# A minibinder for a Flavobacteriaceae DUF4468 protein

The target is a DUF4468 domain-containing protein from Flavobacteriaceae.

Target sequence: MTRTLNIFLILFLISNSILAQNNDSLTQDIRLKYNNIRTNLGTLDSTKIDIWGESAEGGIATAFYNRSNLKLIQVVWFGETGKKMIEYYFYNDKLIFAFEQAFKYNRPIYWTKKDSIEMLDDDEVFDPQKTEITENRYYFNNENLYLWLDNEKKEKDVTTATNSEVGNRLVTHCRKIIDELKK

Starting binder sequence: STEELFYDMLYFFRNRGKRLAEERGIDVTEFLAFLDGLEESFNENDLDDEDVSEMAAAARAYLEKVEAAQ

The predicted pose of the binder on its target:
């Protein structure tokens, strides 16, 4: 009697642990895949394409492959007063994670003391140490957005129509880039 | 990093030049060659952020001359 009850309690606790780990396990698994791709980035084959029509100054998309397996697309839009980067991470041909960085320069990238004196009556120059960075992290389960961490690493409510549509646009955008790479 | 800064500047100016050629018909061949020379110099030397800033100012000045010649 007592031995049988202990066995059932142990199985119950193991089952509940497994269920709780599923949500945490998916996010940890995605982080491991992200880290593996970043660590091995220098060994991957890459292809670049120009991107036009998405920003005033255009951009570049770089796709990274292990043989024929797409692992990462890095998109950068270059600007006078900043740049924006989005990285799309893949596993088994599906988007699993997207990382967005928006960089805001304190002055245009070519800005000198002469420019500041003449234009703004100060001596502020472009200083990369003053670049402001805003980050967003998007996690996908079967290409459905399930976790969005904002710049302060706070969770955004992904169940709203507005926020779930952000996830759909990211999937659509990386698919557009993949289609462009095939041309 | 200094390398990241250099390529941010380089690609900004390459894209600006390509846009000027496409939209205004400006001949940017020599400007793009000047930018290629900056890339060679960066890869052959151990440059810092201040050097890259000077290169950015030079690229801007060159492009202003190209535009003014129109």
């Amino acid at each position: 009697m007592t031995r049988t009850l202990n066995i059932f309690l142990i199985l119950f606790l193991i089952s509940n642990s497994i269920l709780a780990q599923n949500n945490d396990s998916l996010t940890q698994d995605i982080r491991l895949k992200y880290n593996n791709i970043r660590t091995n980035l220098g060994t991957l084959d890459s292809t670049k394409i120009d991107i036009w029509g998405e920003s005033a100054e255009g951009g570049i998309a770089t796709a990274f492959y292990n043989r024929s397996n797409l692992k990462l697309i890095q998109v950068v839009w270059f600007g006078e007063t900043g740049k924006k980067m989005i990285e799309y991470y893949f596993y088994n041909d599906k988007l699993i994670f997207a990382f967005e960085q928006a960089f805001k320069y304190n002055r245009p990238i070519y800005w000198t003391k002469k420019d500041s004196i003449e234009m703004l009556d100060d001596d502020e120059v472009f200083d990369p140490q003053k670049t402001e960075i805003t980050e967003n992290r998007y996690y996908f389960n079967n290409e459905n957005l399930y976790l969005w961490l904002d710049n302060e690493k706070k969770e955004k409510d992904v169940t709203t129509a507005t926020n779930s549509e952000v996830g759909n646009r990211l999937v659509t955008h990386c698919r557009k880039i993949i289609d462009e790479l095939k041309k | 990093s200094t390398e990241e800064l250099f390529y941010d500047m380089l690609y900004f100016f390459r894209n600006r030049g390509k846009r000027l050629a496409e939209e205004r018909g400006i001949d940017v061949t020599e400007f793009l060659a000047f930018l290629d020379g900056l890339e060679e110099s960066f890869n052959e030397n151990d440059l810092d952020d201040e050097d890259v800033s000077e290169m950015a100012a030079a690229a801007r000045a060159y492009l202003e001359k190209v535009e003014a010649a129109q």

All structures and outcomes here are computed, and statements about binding reflect the predicted quality of the interface, with no experiment behind them.

## Helix 1 and the loop around the target's Glu57

The first candidate carries R19K in the binder's helix 1, and predicted binding is essentially unchanged. Arg19 donates a hydrogen bond to the backbone of the target's Ala56, whereas lysine simply rests against that residue. The hydrogen bond therefore seems dispensable, at least when another long, positive side chain fills the space. The starting design remains the best design so far.

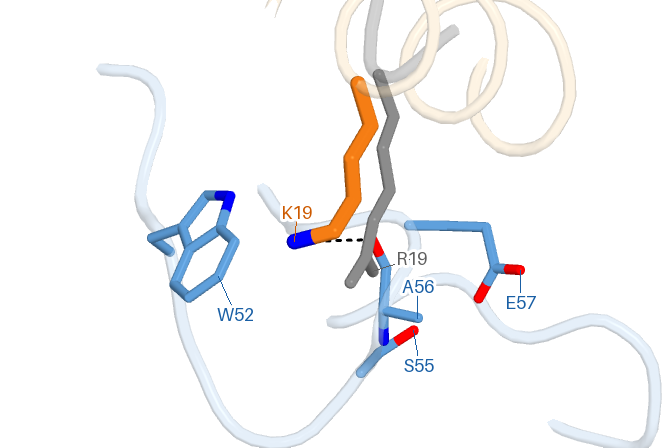
R19K beside the target's Trp52, Ser55, Ala56 and Glu57, with the old side chain in gray, the new one in orange and target residues in blue. Only one of the repeated predictions is pictured each time, with dashes for its possible hydrogen bonds; the discussion ignores those that don't recur across predictions.

With R16H, one turn earlier in the helix, predicted binding is weaker. The binder's Arg16 forms salt bridges with the target's Glu57 and Glu80. Histidine, shorter and mostly uncharged, only grazes Glu57. Nearby, the binder's Phe12 picks up the target's Phe78, while its Asn15 loses contact with the target's Trp52. Reach and positive charge probably both help beside these glutamates, and Arg16 stays.

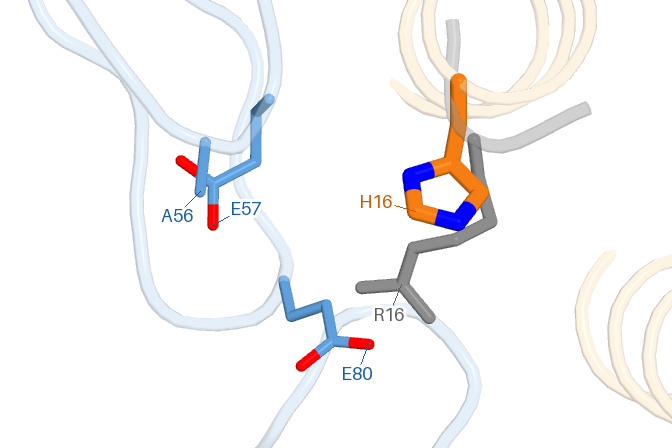
R16H with the target's Ala56, Glu57 and Glu80.

The replacement F12L brings a predicted loss. The binder's Phe12 lies against Glu57, Gly79, Glu80 and Tyr110 of the target. Leucine makes only glancing contact with the first three and misses Tyr110, and a new contact between the binder's Ala56 and the target's Ile109 does not compensate. Leucine is hydrophobic too, so what it lacks is likely the breadth and flat face of the ring. It is not kept.

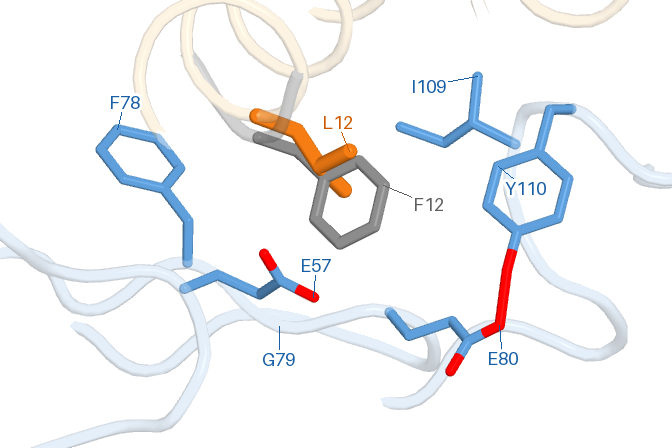
F12L among the target's Glu57, Phe78, Gly79, Glu80, Ile109 and Tyr110.

For F13I, at the next binder position, the predicted effect is negative. Phe13 has a single partner, the target's Tyr110, and isoleucine makes no lasting contact with the target at all. Two aromatic rings can pack closely, and the shorter, branched side chain apparently cannot span the gap. The binder retains Phe13.

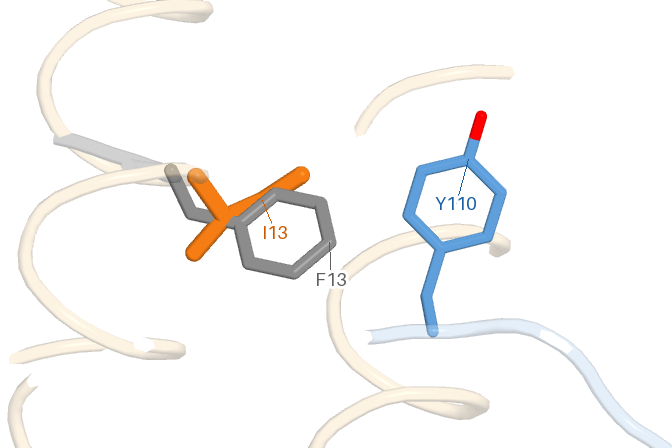
F13I next to the target's Tyr110.

## The strands around the target's Trp52

The candidate with N15F shows a predicted gain. The binder's Asn15 touches the target's Trp52 and forms a hydrogen bond to the backbone of Glu57. Phenylalanine gives up that bond but spreads across Asp50, Trp52, Gly58, Gly59, Ile60 and Phe78, and the binder's Arg19 now meets Trp52 as well. Glycines have no side chain, so they can leave a shallow floor on a sheet, here bordered by hydrophobic residues. Covering it with a ring plausibly outweighs one polar bond. This becomes the best design so far.

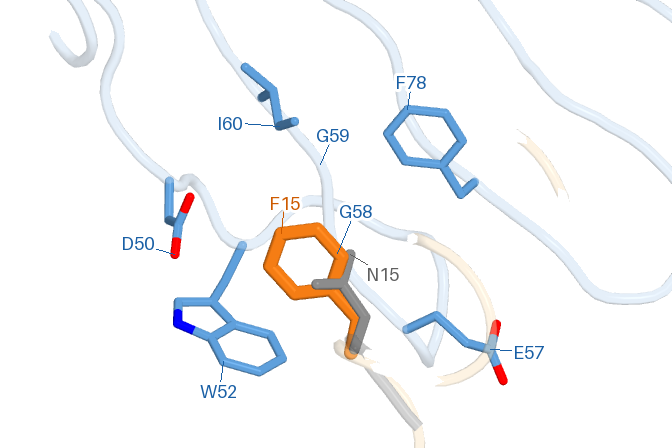
N15F with the target's Asp50, Trp52, Glu57, Gly58, Gly59, Ile60 and Phe78.

When R19F/L32D is added to that design, predicted binding is stronger. The binder's Arg19 contacts the target's Trp52 and Ala56 and bonds to the Ala56 backbone, while Phe19 lies against Trp52 alone. Position 32, in helix 2, has no persistent target contact as either leucine or aspartate. Elsewhere, the binder's Phe12 parts from the target's Glu57, and its Arg16 loses both salt bridges, so those are evidently not indispensable in this setting.

Ring packing on Trp52 is a possible source of the gain, but Asp32 could act through the binder's own fold, and neither replacement is tested alone. Both are carried forward.

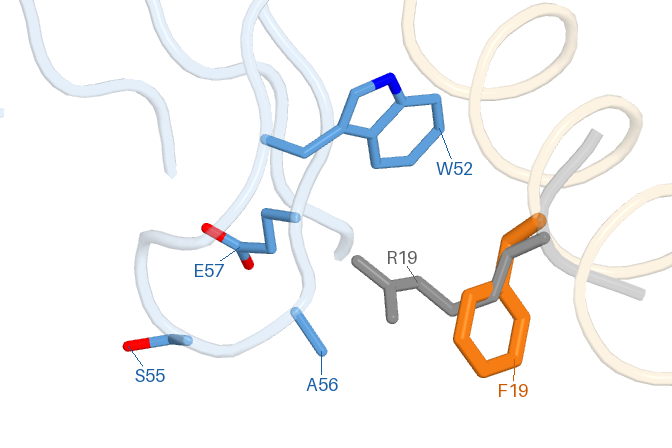
R19F beside the target's Trp52, Ser55, Ala56 and Glu57.

## The start of helix 1, near the target's Lys83 and Phe126

The pair D8E/D49K gives a predicted loss. The binder's Asp8 leans on the target's Lys83 and forms a salt bridge with it. The longer glutamate preserves both interactions and adds a hydrogen bond to the target's Tyr105. In helix 3, position 49 only brushes the target's Pro128, whichever charge it bears. These contacts do not explain the loss, and either replacement could be responsible. Both aspartates stay.

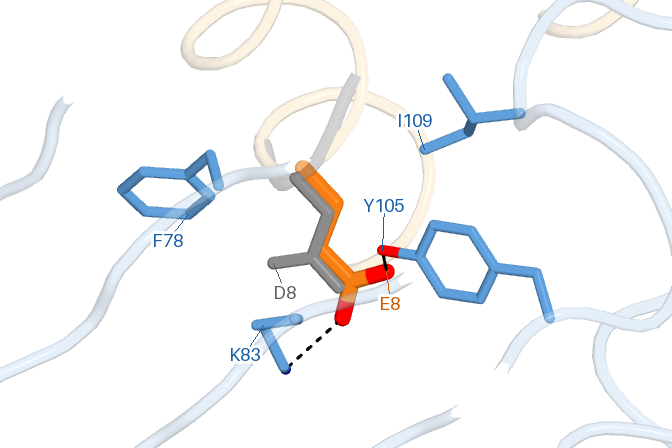
D8E with the target's Phe78, Lys83, Tyr105 and Ile109.

With L5Y, the predicted effect is positive. In the best design so far, the binder's Leu5 contacts only the target's Phe126. Tyrosine reaches Ile109, Phe126 and Pro128, and the binder's Phe12 also gains contact with Ile109. Aromatic rings sit well against proline and other hydrophobic side chains, so the larger residue probably covers a patch that leucine leaves partly open. Tyr5 joins Phe15, Phe19 and Asp32 in the best design so far.

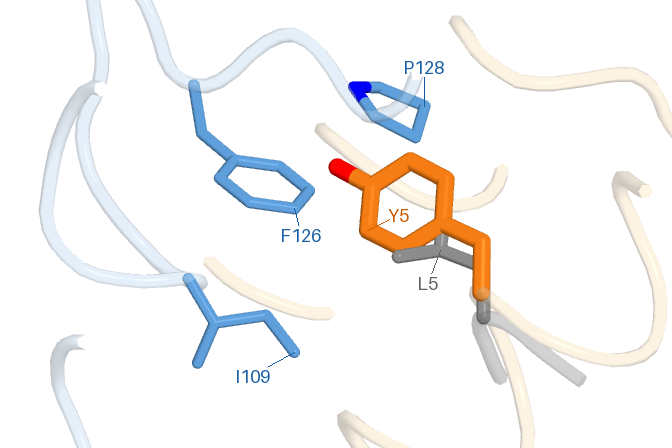
L5Y against the target's Ile109, Phe126 and Pro128.

## The two flanks, at the target's Tyr110 and Phe78

In the binder's helix 3, R60K makes no appreciable difference to predicted binding. Arg60 lies along the target's Tyr110 and forms a salt bridge with Asp115. Lysine keeps the packing but, despite its positive charge, loses the bridge. That ion pair seems to contribute little, as is common where water can compete for both charges. With nothing gained, Arg60 stays.

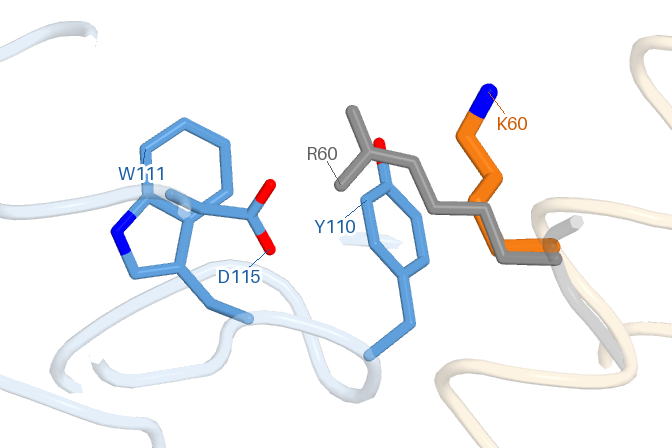
R60K near the target's Tyr110, Trp111 and Asp115.

Back in helix 1, Y11M also leaves predicted binding about level. The binder's Tyr11 and the methionine that replaces it both rest on the target's Ile60 and Phe78. A flexible, nonpolar chain can apparently supply what the ring does here, which suggests that hydrophobic contact matters more than aromatic character or the hydroxyl group. The best design so far keeps Tyr11.

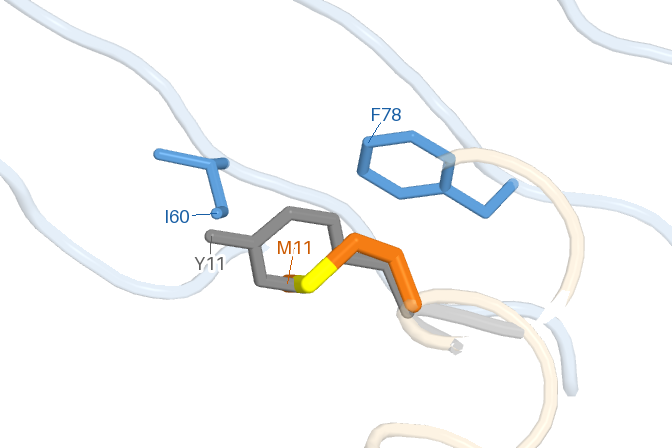
Y11M with the target's Ile60 and Phe78.

Predicted binding is weaker for the candidate carrying M9I/F15W. At binder position 9, isoleucine touches the target's Ile109 just as methionine does. At position 15, tryptophan retains the target's Asp50, Trp52, Gly58 and Gly59 and adds Ile51, but no longer reaches Ile60 or Phe78. The binder's Lys18 also comes away from Trp52. The double ring may be too large to settle where phenylalanine does, although a cost from Ile9 cannot be excluded. Neither replacement is adopted.

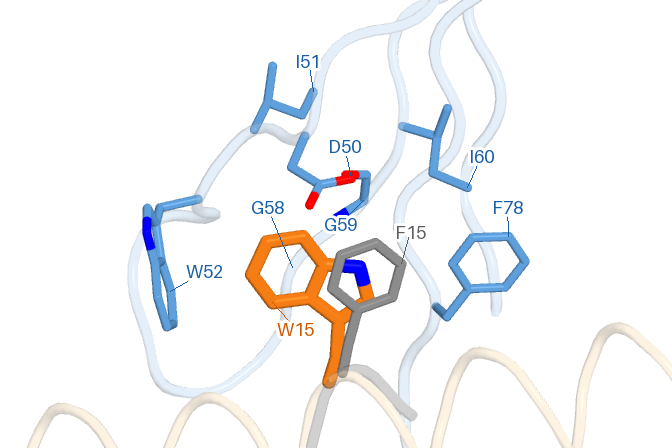
F15W among the target's Asp50, Ile51, Trp52, Gly58, Gly59, Ile60 and Phe78.

The single replacement F12I causes a large predicted loss. By now the binder's Phe12 contacts the target's Phe78, Gly79, Glu80, Ile109 and Tyr110, linking the two flanks of the site. Isoleucine keeps Phe78, Gly79 and Ile109 but loses Glu80 and Tyr110, and a new contact between the binder's Phe19 and the target's Ser55 does not make up for it. Leucine also misses Tyr110, so both results suggest that this position needs the span of an aromatic ring. Phe12 remains.

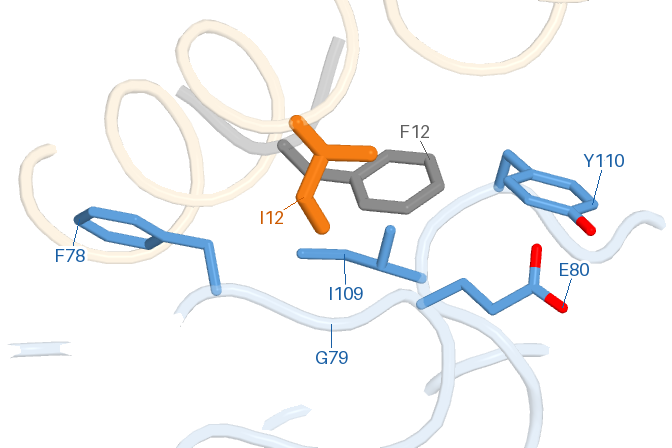
F12I with the target's Phe78, Gly79, Glu80, Ile109 and Tyr110.

For R60H, the predicted effect is neutral. Histidine at binder position 60 still sits against the target's Tyr110 but lacks arginine's salt bridge to Asp115. Like lysine, it suggests that the bridge is expendable, and it shows that a different side-chain shape is tolerated. The best design so far does not change.

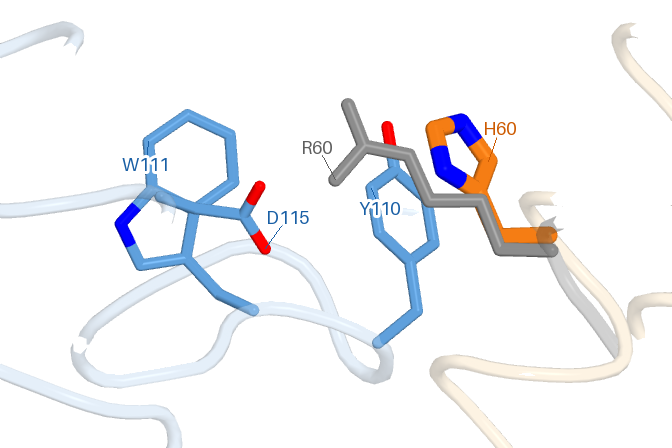
R60H near the target's Tyr110, Trp111 and Asp115.

Combining M9F/A56L makes predicted binding much weaker. The binder's Met9 touches only the target's Ile109, whereas phenylalanine also reaches Tyr105 and Phe126. In helix 3, the binder's Ala56 fits against the target's Tyr110, yet the larger leucine hardly meets it. Extra bulk at either position may disturb how the helices sit around Ile109 and Tyr110, but the pair does not reveal which is responsible. A side chain can gain neighbors while the design as a whole fares worse. Met9 and Ala56 are retained.

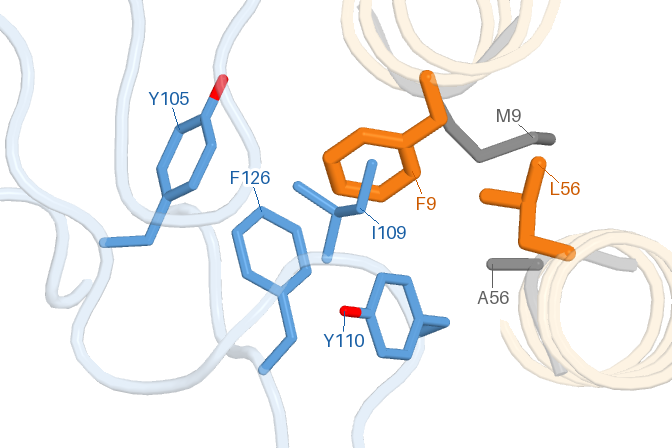
M9F/A56L with the target's Tyr105, Ile109, Tyr110 and Phe126.

The candidate with R60E has about the same predicted binding as the best design so far. Glutamate reverses the charge at binder position 60 and loses the salt bridge to the target's Asp115, yet still packs against Tyr110. Arginine, lysine, histidine and glutamate all make that contact and fare alike, so charge appears to matter little here. Arg60 is left in place.

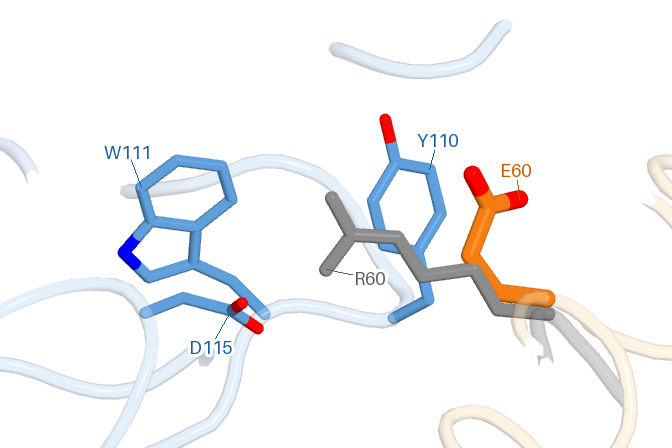
R60E near the target's Tyr110, Trp111 and Asp115.

## The target's Phe126 patch and glycine floor

The pair Y5L/F15N restores two starting residues, and the predicted loss is large. Compared with Tyr5, the binder's Leu5 keeps the target's Ile109 and Phe126 but loses Pro128. Asn15 holds only Trp52 and Gly58 from the broad surface that Phe15 covers. Residues that are not replaced lose contacts too: the binder's Phe12 leaves the target's Ile109, and its Phe19 leaves Trp52. The rings at positions 5 and 15 may thus help seat the whole helix. The candidate is set aside.

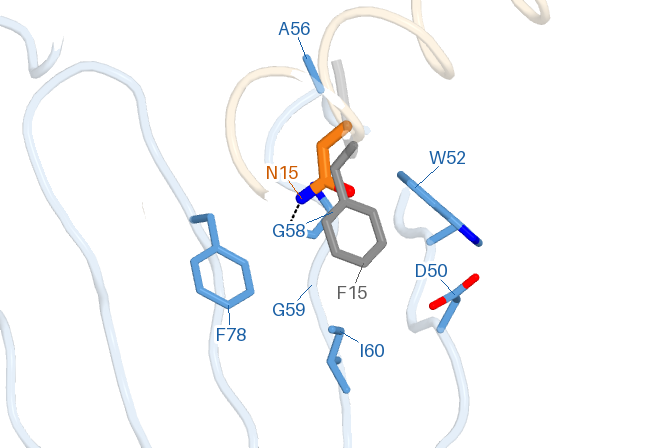
F15N, from the Y5L/F15N candidate, with the target's Asp50, Trp52, Ala56, Gly58, Gly59, Ile60 and Phe78.

With F15N alone, predicted binding is weaker. The binder's Asn15 only skims the target's Trp52, Gly58, Gly59 and Phe78, and has none of phenylalanine's contact with Asp50 or Ile60. This isolates the contribution of Phe15 and agrees with the earlier predicted gain from N15F. The loss is smaller than for Y5L/F15N, which supports a separate contribution from Tyr5. Phe15 stays.

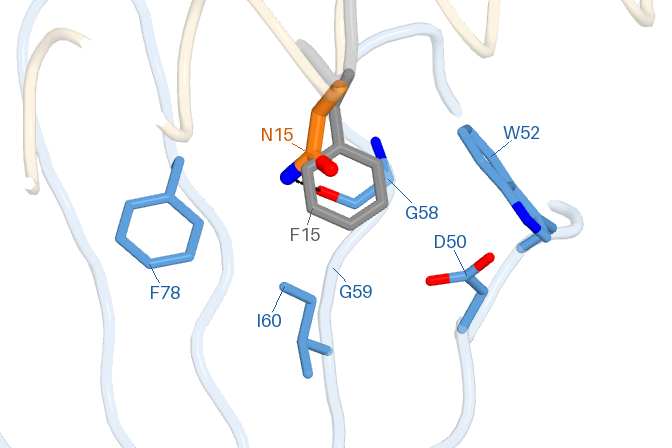
F15N with the target's Asp50, Trp52, Gly58, Gly59, Ile60 and Phe78.

## What the target wants from a binder

The best design overall carries L5Y/N15F/R19F/L32D. Its predicted binding is much stronger than that of the starting design, and its interface is modelled with confidence.

Final binder sequence: STEEYFYDMLYFFRFRGKFLAEERGIDVTEFDAFLDGLEESFNENDLDDEDVSEMAAAARAYLEKVEAAQ

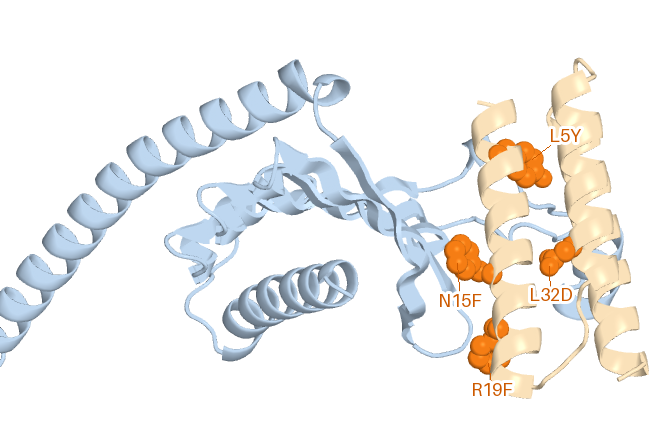
The whole final complex, with the target in pale blue, the binder in pale orange and the side chains that differ from the start as orange spheres.

The predictions favor a row of aromatic side chains along the binder's helix 1. Tyr5 covers the target's Ile109, Phe126 and Pro128. Phe12 spans the surface from the target's Phe78 to its Tyr110, a residue that Phe13 also meets. Phe15 lies over the target's Gly58 and Gly59, among Trp52, Ile60 and Phe78. Phe19 contacts the target's Trp52 and Ala56 in the final model, though its predicted benefit cannot be separated from that of Asp32.

Around these rings, the final model pairs the binder's Asp8 with the target's Lys83, Lys18 with Asp50, and Arg16 once again with Glu80. Arginine is favored over histidine at position 16, while Lys18 is never varied. Binder position 11 accepts tyrosine or methionine, and position 60 tolerates either charge, with contact to the target's Tyr110 kept throughout.

The predictions argue against leucine or isoleucine at binder position 12, isoleucine at 13, asparagine at 15 and a return to leucine at 5. They also disfavor D8E/D49K, M9I/F15W and especially M9F/A56L, each judged only as a pair. Overall, they favor rings sized to the target's shallow hydrophobic patches over added bulk or extra polar bonds for their own sake.